Client: The target is a restriction endonuclease from Bacteroidales, or possibly one domain of it: MKDVCQLTDGEKKIGKGICLDAKYLRGKSSANVLNKGKFVYNGDNIILVDGENSGEVFTVPQDGYMGSTFKQLWLSSVMWKPYILAFILFYKEELRNSKRGAAIPHLNKELFYNLLIGIPPLAEQKRIACQINNLFQLIK

The starting binder is a nanobody: EVQLVESGGGLVQAGGSLRLSCAASGSTISDNPMGWYRQAPGKQRVVVASIFIGGFVLYSNSVKGRFTISRDNAKNTVYLQMNSLKPEDTAVYYCWLHDEYRLLYWGQGTQVTVSS

Structure prediction before any mutation:
């Protein structure tokens, strides 16, 4: 995993921008405006690293400042993006580190970077990603 | 109608082995994604092992290197070989099948209990 995916902090920026927190991204709140922070762009991927939903990935729907519970995902161009995201989905419950004694889950960064992910031909990447996504739509 | 029947569960000492079987009827397994999930008391369901179209296999990290999924198309059966069992592997294990019509089937489950 570490060779094809990294947790990053976005771009430090000053200026008015919308706050992309989890409530807003789920459609549960109006956006707040911030004057500085860690900026991400439309189409970027961000992952929750703190809280009960740690490991959940969002596609940024508009430019703005990512909330403090997020990290940005850098994805290597040698991989088809939905394929990497499907692997994160498959491992989400294990990545959601609810270690003994911890009241609030966090993303297990050690596990995240140590996941083994293959690099099959593009057609196979597409087929695998589809099957993983179909499984998790039905299993919950 | 697709039916899945799990077997091979039981009580085993830590470090021991079990082989779970899932016999399918009403559909052939050879072309369909199949796998195993488990649920411990009071915990969420966790996917343990999956075998996908084209023979691609994926394991949860907690069982990788210890568990092996396989299938025998002649017997229409999928297996989970569980080695080096730990107390945290204690759960009800369910076999699942995802058919060509996007329907998910699962069995009644088989209890695995690993004593320390």
């Amino acid at each position: 995993m570490k060779d094809v995916c990294q947790l990053t902090d976005g771009e430090k920026k000053i200026g008015k921008g919308i706050c992309l927190d989890a409530k807003y991204l789920r459609g549960k709140s109006s956006a707040n405006v911030l004057n500085k922070g860690k900026f991400v762009y439309n189409g970027d991927n961000i992952i929750l690293v703190d809280g009960e939903n740690s490991g959940e990935v969002f596609t940024v729907p508009q430019d703005g400042y990512m909330g403090s519970t997020f990290k940005q995902l850098w994805l290597s161009s040698v991989m088809w993006k939905p394929y990497i995201l499907a692997f994160i989905l498959f491992y989400k419950e294990e990545l959601r580190n609810s270690k003994r004694g911890a009241a609030i889950p966090h993303l297990n960064k050690e596990l995240f970077y140590n996941l083994l992910i293959g690099i099959p031909p593009l057609a196979e990447q597409k087929r695998i990603a589809c099957q993983i996504n179909n499984l998790f739509q039905l299993i919950k | 109608e697709v039916q899945l029947v799990e077997s091979g569960g039981g009580l085993v000492q830590a470090g021991g082995s079990l082989r779970l079987s899932c016999a399918a009827s009403g559909s052939t397994i050879s072309d369909n994604p199949m796998g195993w999930y488990r649920q411990a008391p009071g915990k969420q369901r966790v996917v343990v092992a999956s075998i996908f179209i084209g023979g691609f296999v994926l394991y949860s990290n907690s069982v990788k290197g210890r568990f092996t999924i396989s299938r025998d198309n002649a017997k229409n059966t999928v297996y989970l070989q569980m080695n080096s069992l730990k107390p945290e592997d204690t759960a009800v294990y369910y076999c699942w099948l995802h058919d060509e019509y996007r329907l998910l089937y699962w069995g009644q489950g088989t209890q695995v209990t690993v004593s320390s």

What is the site like?

Consultant: It is mostly helical. The target offers hydrophobic side chains such as Phe87, Phe90, Ile128, Ile132, Leu135, Leu138 and Ile139, alongside polar groups on Tyr83, Tyr91, Glu94, Glu124, Arg127, Gln131 and Asn134. Numbering runs sequentially along each chain and follows no antibody scheme. However plausible, all structures and binding effects here are computed, not measured.

Client: The first trial is p.Glu100Pro, in the binder's CDR3 loop. What happens?

Consultant: The starting design cannot be placed reliably on the target, so Glu100's contacts are unknown. Predicted binding is improved, and this variant becomes the template, the best design so far, on which further mutations are made. Pro100 has no consistent target partner, so contacts don't explain the gain. Proline may restrict the loop's shape, or losing the charge may help.

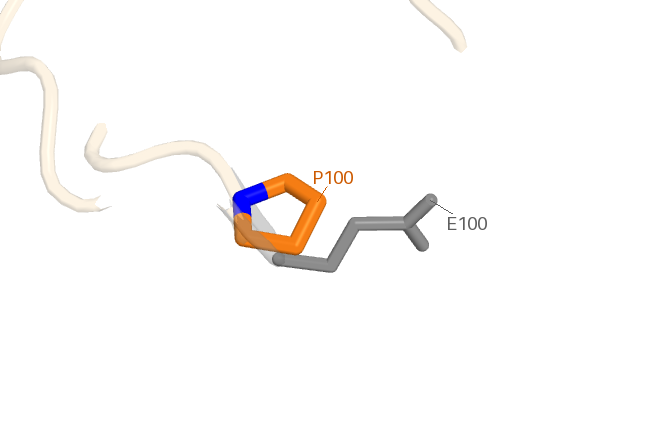
The mutation p.Glu100Pro, old side chain gray and new one orange, with no target residue (blue in close-ups) near enough to draw. In every panel, a dashed line is a polar contact in that particular model; the text follows the consensus of the predictions, so the two can differ.

Client: What about p.Leu104Val, also in CDR3?

Consultant: Leu104 rests against the target's Leu138 and Ile139. Computed binding goes down, so leucine stays. The variant has no dependable pose from which to read contacts, but valine may be too short to reach that hydrophobic patch.

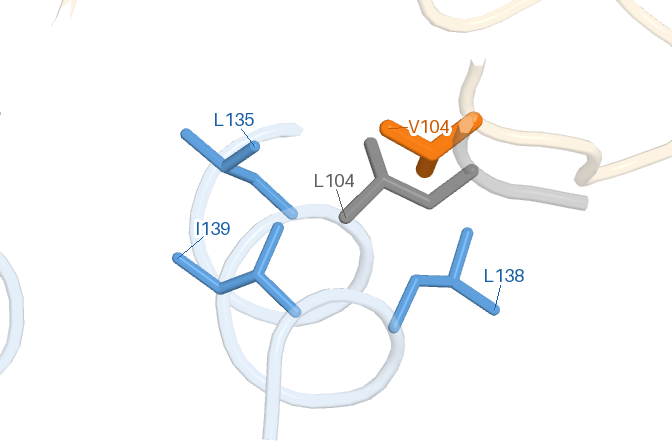
The mutation p.Leu104Val beside target Leu135, Leu138 and Ile139.

Client: How do p.Ile53Ser and p.Leu58Met fare together in CDR2?

Consultant: Ile53 lies against target Gln131 and makes a backbone hydrogen bond to it, while Leu58 meets target Phe87, Phe90 and Ile132. The pair outperforms the template in silico, and both mutations are carried forward.

Ser53 keeps the backbone bond and adds a side-chain hydrogen bond to Gln131. Met58 retains leucine's partners and also reaches target Tyr91. Elsewhere, binder Pro33 gains contact with Gln131, and binder Leu104 loses Ile139. A hydroxyl plausibly suits the polar glutamine, and flexible methionine the aromatic cluster, but this trial cannot divide the credit.

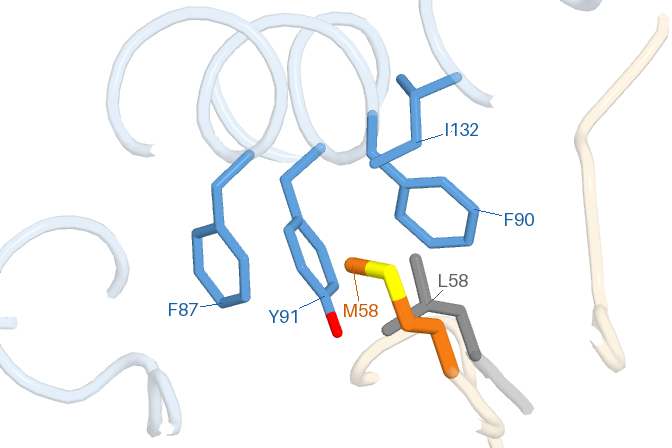
The mutation p.Leu58Met among target Phe87, Phe90, Tyr91 and Ile132.

Client: And p.Gly54Ser, in the same loop?

Consultant: Gly54 has no persistent contact with the target at this stage. Predicted binding is reduced, and glycine is kept. Ser54 hydrogen-bonds to target Glu124 and binder Phe52 meets target Ile128, but binder Ser53 loses its backbone bond to Gln131. Glycine may permit a loop shape that is worth more than the added bond.

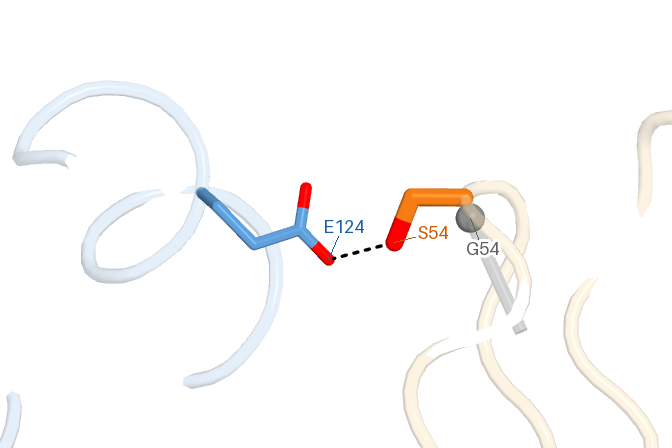
The mutation p.Gly54Ser beside target Glu124.

Client: What does p.Met58Ser do?

Consultant: Met58 sits among the target's Phe87, Phe90, Tyr91 and Ile132. Computed binding goes down sharply, so the template keeps methionine. No trustworthy pose emerges for the variant. Since leucine and methionine both cover this patch, small, polar serine probably lacks the hydrophobic bulk it calls for.

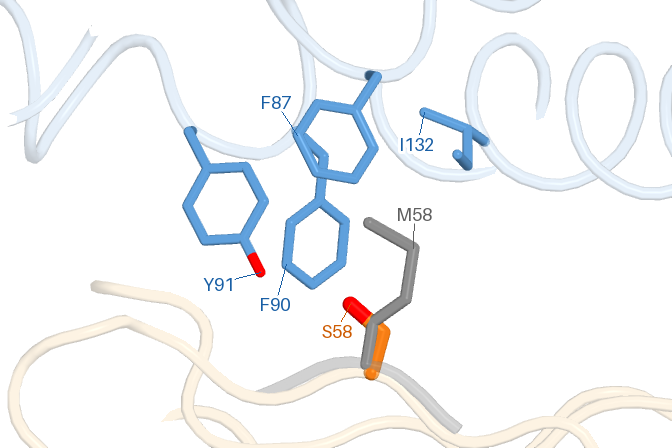
The p.Met58Ser variant laid onto the earlier design's pose, with target Phe87, Phe90, Tyr91 and Ile132.

Client: In CDR1, what comes of p.Pro33Thr?

Consultant: Pro33 leans on target Gln131. The variant underperforms in silico and is set aside. Thr33 only grazes Gln131, and binder Ser53 loses its backbone bond to that residue. Proline's rigid ring may help hold both loops around the glutamine.

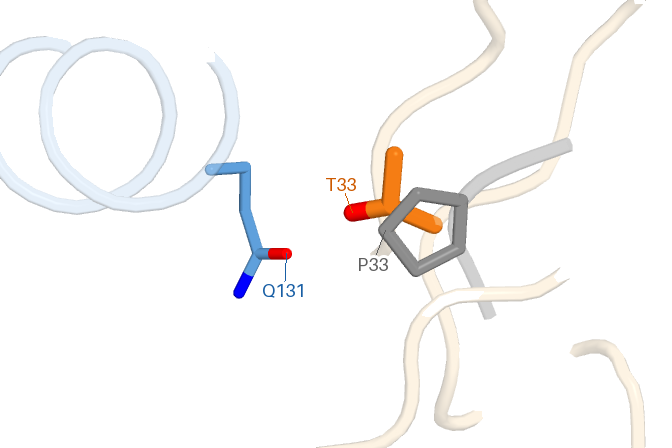
The mutation p.Pro33Thr beside target Gln131.

Client: Back in CDR2, how does p.Phe56Tyr compare?

Consultant: Phe56 contacts target Ile128. Computed binding goes up, and Tyr56 joins the template. It still meets Ile128, lies against target Gly118, and hydrogen-bonds to target Tyr83 and the Gly118 backbone. Binder Phe52 gains target Phe90 and Ile128, and binder Tyr37 gains Ile139, although Ser53 gives up its side-chain bond to Gln131. The likely advantage is that the ring preserves the hydrophobic contact while its hydroxyl finds polar partners.

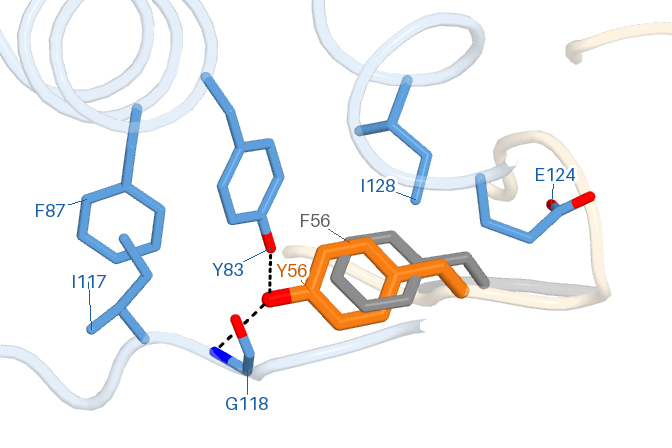
The mutation p.Phe56Tyr with target Tyr83, Phe87, Ile117, Gly118, Glu124 and Ile128.

Client: What happens with p.Tyr56Phe plus p.Met58Leu?

Consultant: Tyr56 engages the target's Tyr83, Gly118 and Ile128, and Met58 its Phe87, Phe90, Tyr91 and Ile132. Predicted binding is greatly reduced, so neither reversion is kept.

Phe56 touches Phe87 and Ile128 but cannot make tyrosine's hydrogen bonds, and Leu58 misses Tyr91. The binder's Tyr37, Val47 and Phe52 lose target Ile139, Phe136 and Phe90 respectively, though Ser53 regains its bond to Gln131. The hydroxyl and methionine's reach may both help seat the binder, but their shares are not separated here.

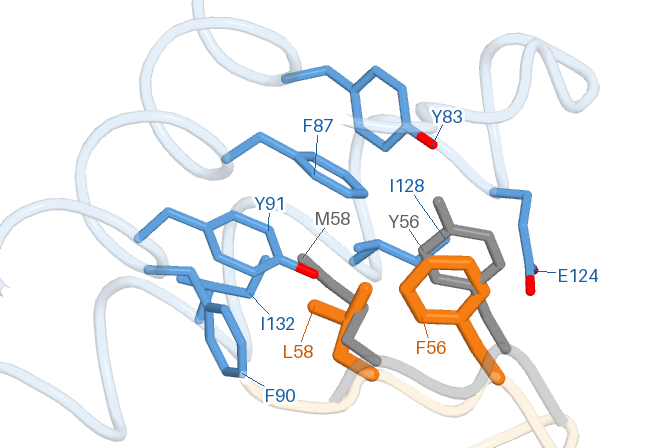
The mutations p.Tyr56Phe and p.Met58Leu with target residues including Tyr83, Phe87, Phe90, Tyr91 and Ile128.

Client: What about p.Val57Ile in CDR2 with p.His98Asn in CDR3?

Consultant: Val57 has no regular target partner, and His98 lies against target Asn134. Predicted binding is improved, and both mutations enter the template. Ile57 likewise finds no partner, while Asn98 only brushes target Gln131, Asn134, Leu135 and Leu138. These contacts don't account for the gain. The smaller asparagine might let the helix settle closer, but neither mutation is tested alone.

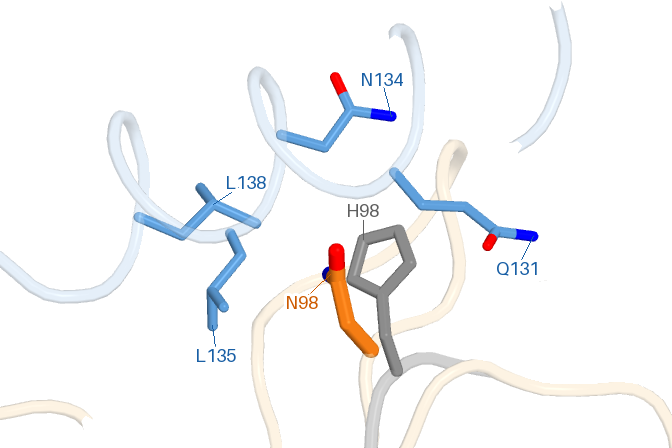
The mutation p.His98Asn with target Gln131, Asn134, Leu135 and Leu138.

Client: How does p.Trp96Val fare, at the base of CDR3?

Consultant: Trp96 presses against target Leu135. The variant underperforms by a wide margin in silico, and tryptophan stays. Val96 makes no lasting target contact. Binder Val47 also loses Leu135, Phe52 loses target Phe90, and Arg45 loses its hydrogen bond to the target's Ile139 backbone, although binder Trp106 picks up Ile139. The large indole probably both fills space and supports neighboring contacts.

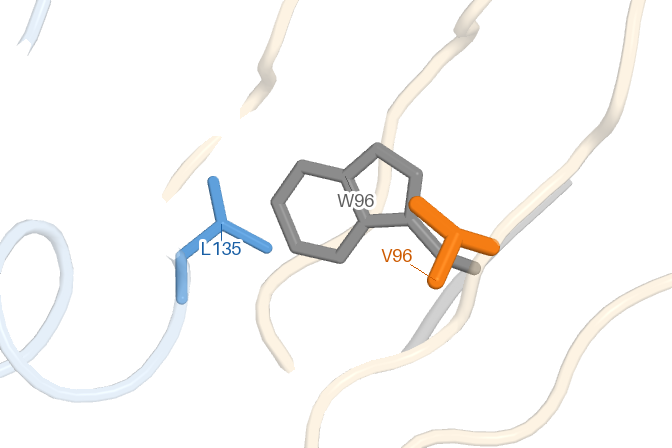
The mutation p.Trp96Val beside target Leu135.

Client: And p.Tyr101Arg with p.Leu103Arg, further along CDR3?

Consultant: Tyr101 has no stable target contact, and Leu103 just skims target Leu138. Predicted binding is essentially unchanged, so the template stands. Arg101 is similarly unengaged, and Arg103 skims the same leucine. Both positions probably face enough solvent to accommodate a charge.

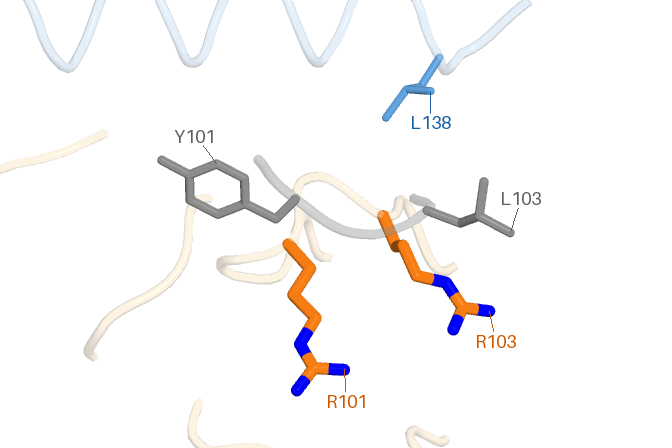
The mutations p.Tyr101Arg and p.Leu103Arg with target Leu138.

Client: What follows from p.Ser53Glu together with p.Leu104Phe?

Consultant: In the current template, Ser53 hydrogen-bonds to target Glu124 and Arg127, nestles against that arginine, and keeps its backbone bond to Gln131. Leu104 meets target Leu135, Leu138 and Ile139. Computed binding goes down steeply, and both mutations are dropped.

Glu53 bonds to Gln131 through backbone and side chain but loses Glu124 and Arg127, while Phe104 loses Ile139. The binder's Gly54 and Tyr56 lose bonds to target Glu124 and Gly118, and Phe52 leaves Ile128, though binder Lys64 gains a bond to Tyr91. Glutamate may repel Glu124 and shift CDR2, and phenylalanine may fit its patch poorly. Either or both could be responsible.

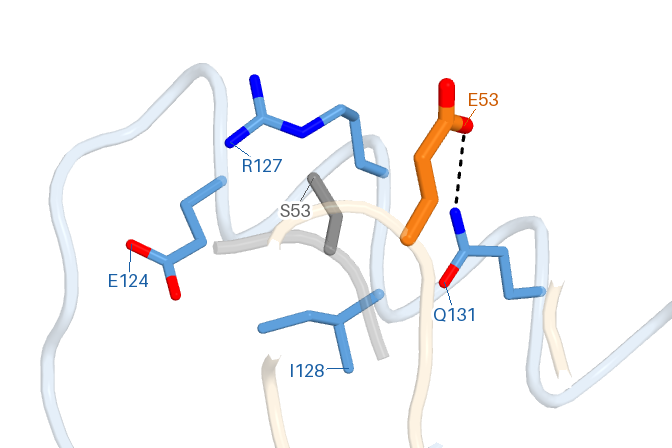
The mutation p.Ser53Glu with target Glu124, Arg127, Ile128 and Gln131.

Client: What does p.Tyr101Arg do alone?

Consultant: Tyr101 has no fixed partner on the target. The variant performs about level with the template in silico and is not adopted. Arg101 finds no partner either, which suggests this side chain contributes little in this pose.

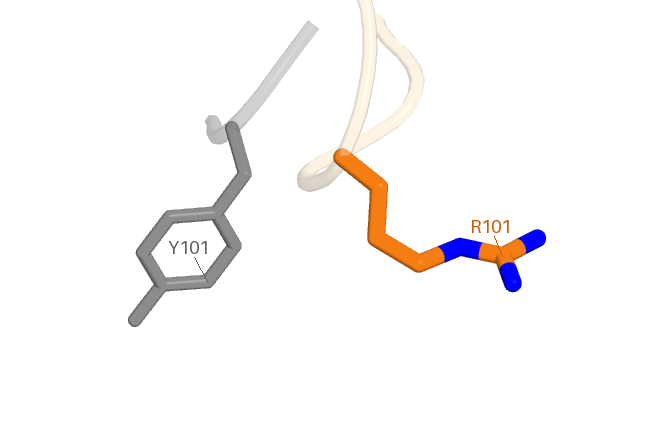
The mutation p.Tyr101Arg, with no target residue near enough to draw.

Client: And p.Arg102Pro, next door?

Consultant: Arg102 makes only glancing contact with target Leu138. Computed binding holds about steady, leaving the template as it is. Pro102 makes a backbone hydrogen bond to target Asn134, and binder Tyr101 now meets target Cys130 and Asn134, but binder Leu104 loses Ile139. The gains and the loss may cancel.

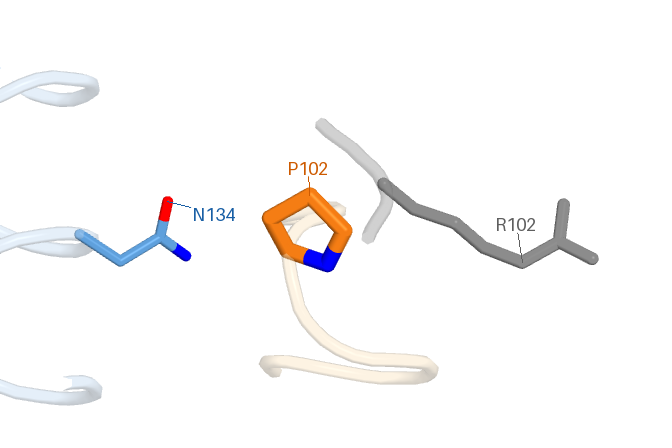
The mutation p.Arg102Pro beside target Asn134, with the old binder laid onto the new pose.

Client: Suppose p.Arg102Pro comes with p.Ile29Val in CDR1?

Consultant: Ile29 has no sustained target contact, and Arg102 grazes target Leu138. Again, predicted binding is about unchanged, and neither mutation is kept. Val29 stays unengaged, while CDR3 makes the same trade, gaining target Asn134 and Cys130 and losing Ile139. The valine appears to add nothing.

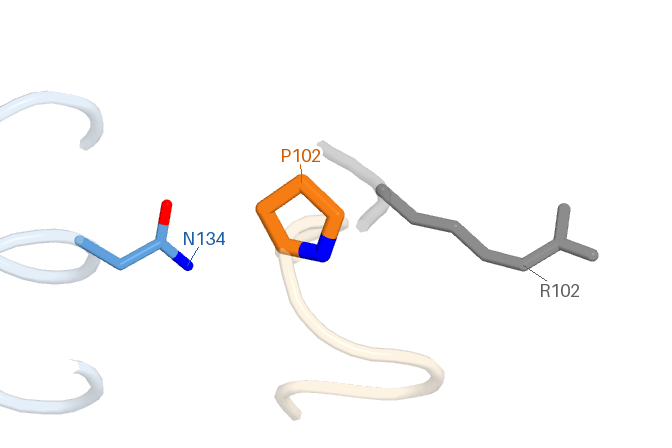
The mutation p.Arg102Pro from this pair, beside target Asn134, with the old binder laid onto the new pose.

Client: How about p.Ile29Val with p.Tyr101Arg?

Consultant: Neither Ile29 nor Tyr101 reliably touches the target. In silico the pair roughly matches the template, which is retained. The replacements make no regular contacts either, so both positions seem peripheral.

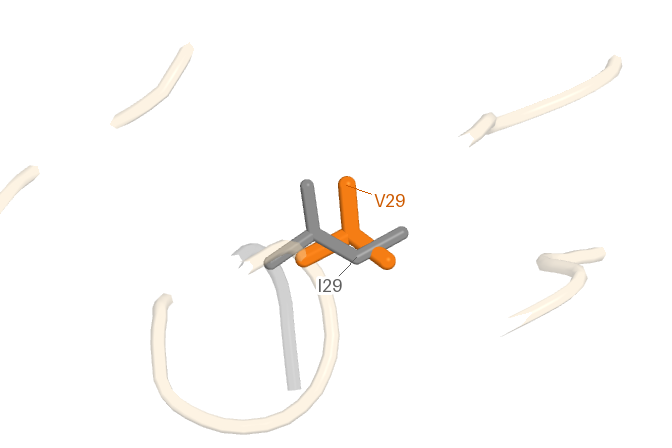
The mutation p.Ile29Val, with no target residue near enough to draw.

Client: And p.Leu103Arg by itself?

Consultant: Leu103 lightly brushes target Leu138. Computed binding stays about the same, and leucine remains. Arg103 makes the same faint contact, so there is probably little hydrophobic burial to lose.

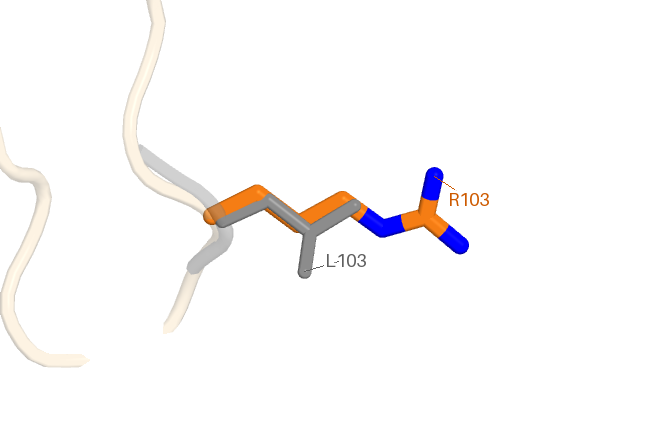
The mutation p.Leu103Arg beside target Leu138.

Client: Which design is best overall?

Consultant: The template from the ninth trial, carrying p.Ile53Ser, p.Phe56Tyr, p.Val57Ile, p.Leu58Met, p.His98Asn and p.Glu100Pro. Its predicted binding is greatly improved over the start, with moderate confidence in the modelled interface.

Its sequence is: EVQLVESGGGLVQAGGSLRLSCAASGSTISDNPMGWYRQAPGKQRVVVASIFSGGYIMYSNSVKGRFTISRDNAKNTVYLQMNSLKPEDTAVYYCWLNDPYRLLYWGQGTQVTVSS

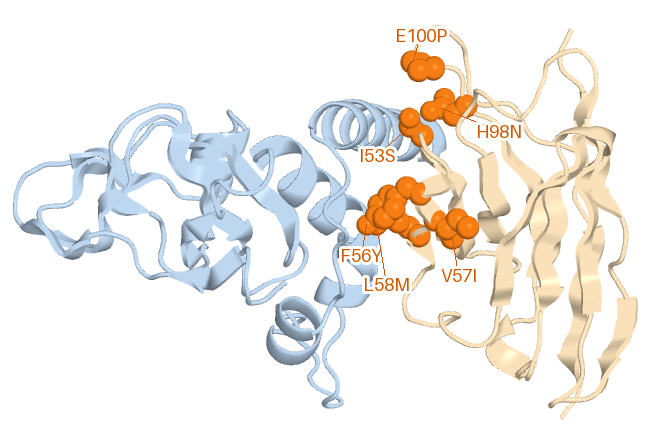
The whole final complex, target pale blue and binder pale orange, with side chains that differ from the start as orange spheres.

Client: So what does this target want from a binder?

Consultant: The predictions favor broad hydrophobic coverage with hydrogen bonds around it, much of it from CDR2. Binder Phe52 spans target Phe90, Ile128, Gln131, Ile132 and Leu135. Position 58 suits a long, flexible hydrophobic residue such as methionine, and position 56 a tyrosine whose hydroxyl reaches target Tyr83 and Gly118. Small residues, Ser53 and Gly54, fit beside target Glu124 and Arg127, while Pro33 in CDR1 rests on Gln131.

In CDR3, the predictions favor bulky Trp96 against target Leu135, and Leu104 against Leu135, Leu138 and Ile139. The binder's framework also takes part, though no trial varies it. Tyr37 and Arg45 engage target Ile139, Val47 meets Phe90, Leu135 and Phe136, and Asn61 and Ser62 make backbone bonds to Glu94.

Pro100 and the pairing of Ile57 with Asn98 are favored without a clear explanation in the contacts, and binder positions 29 and 101 to 103 tolerate the substitutions tried. The predictions argue against shrinking the hydrophobic residues at 58, 96 or 104, against threonine at 33 or serine at 54, and against combining glutamate at 53 with phenylalanine at 104. They also warn against judging a mutation by a new hydrogen bond alone, since it can come with lost contacts elsewhere.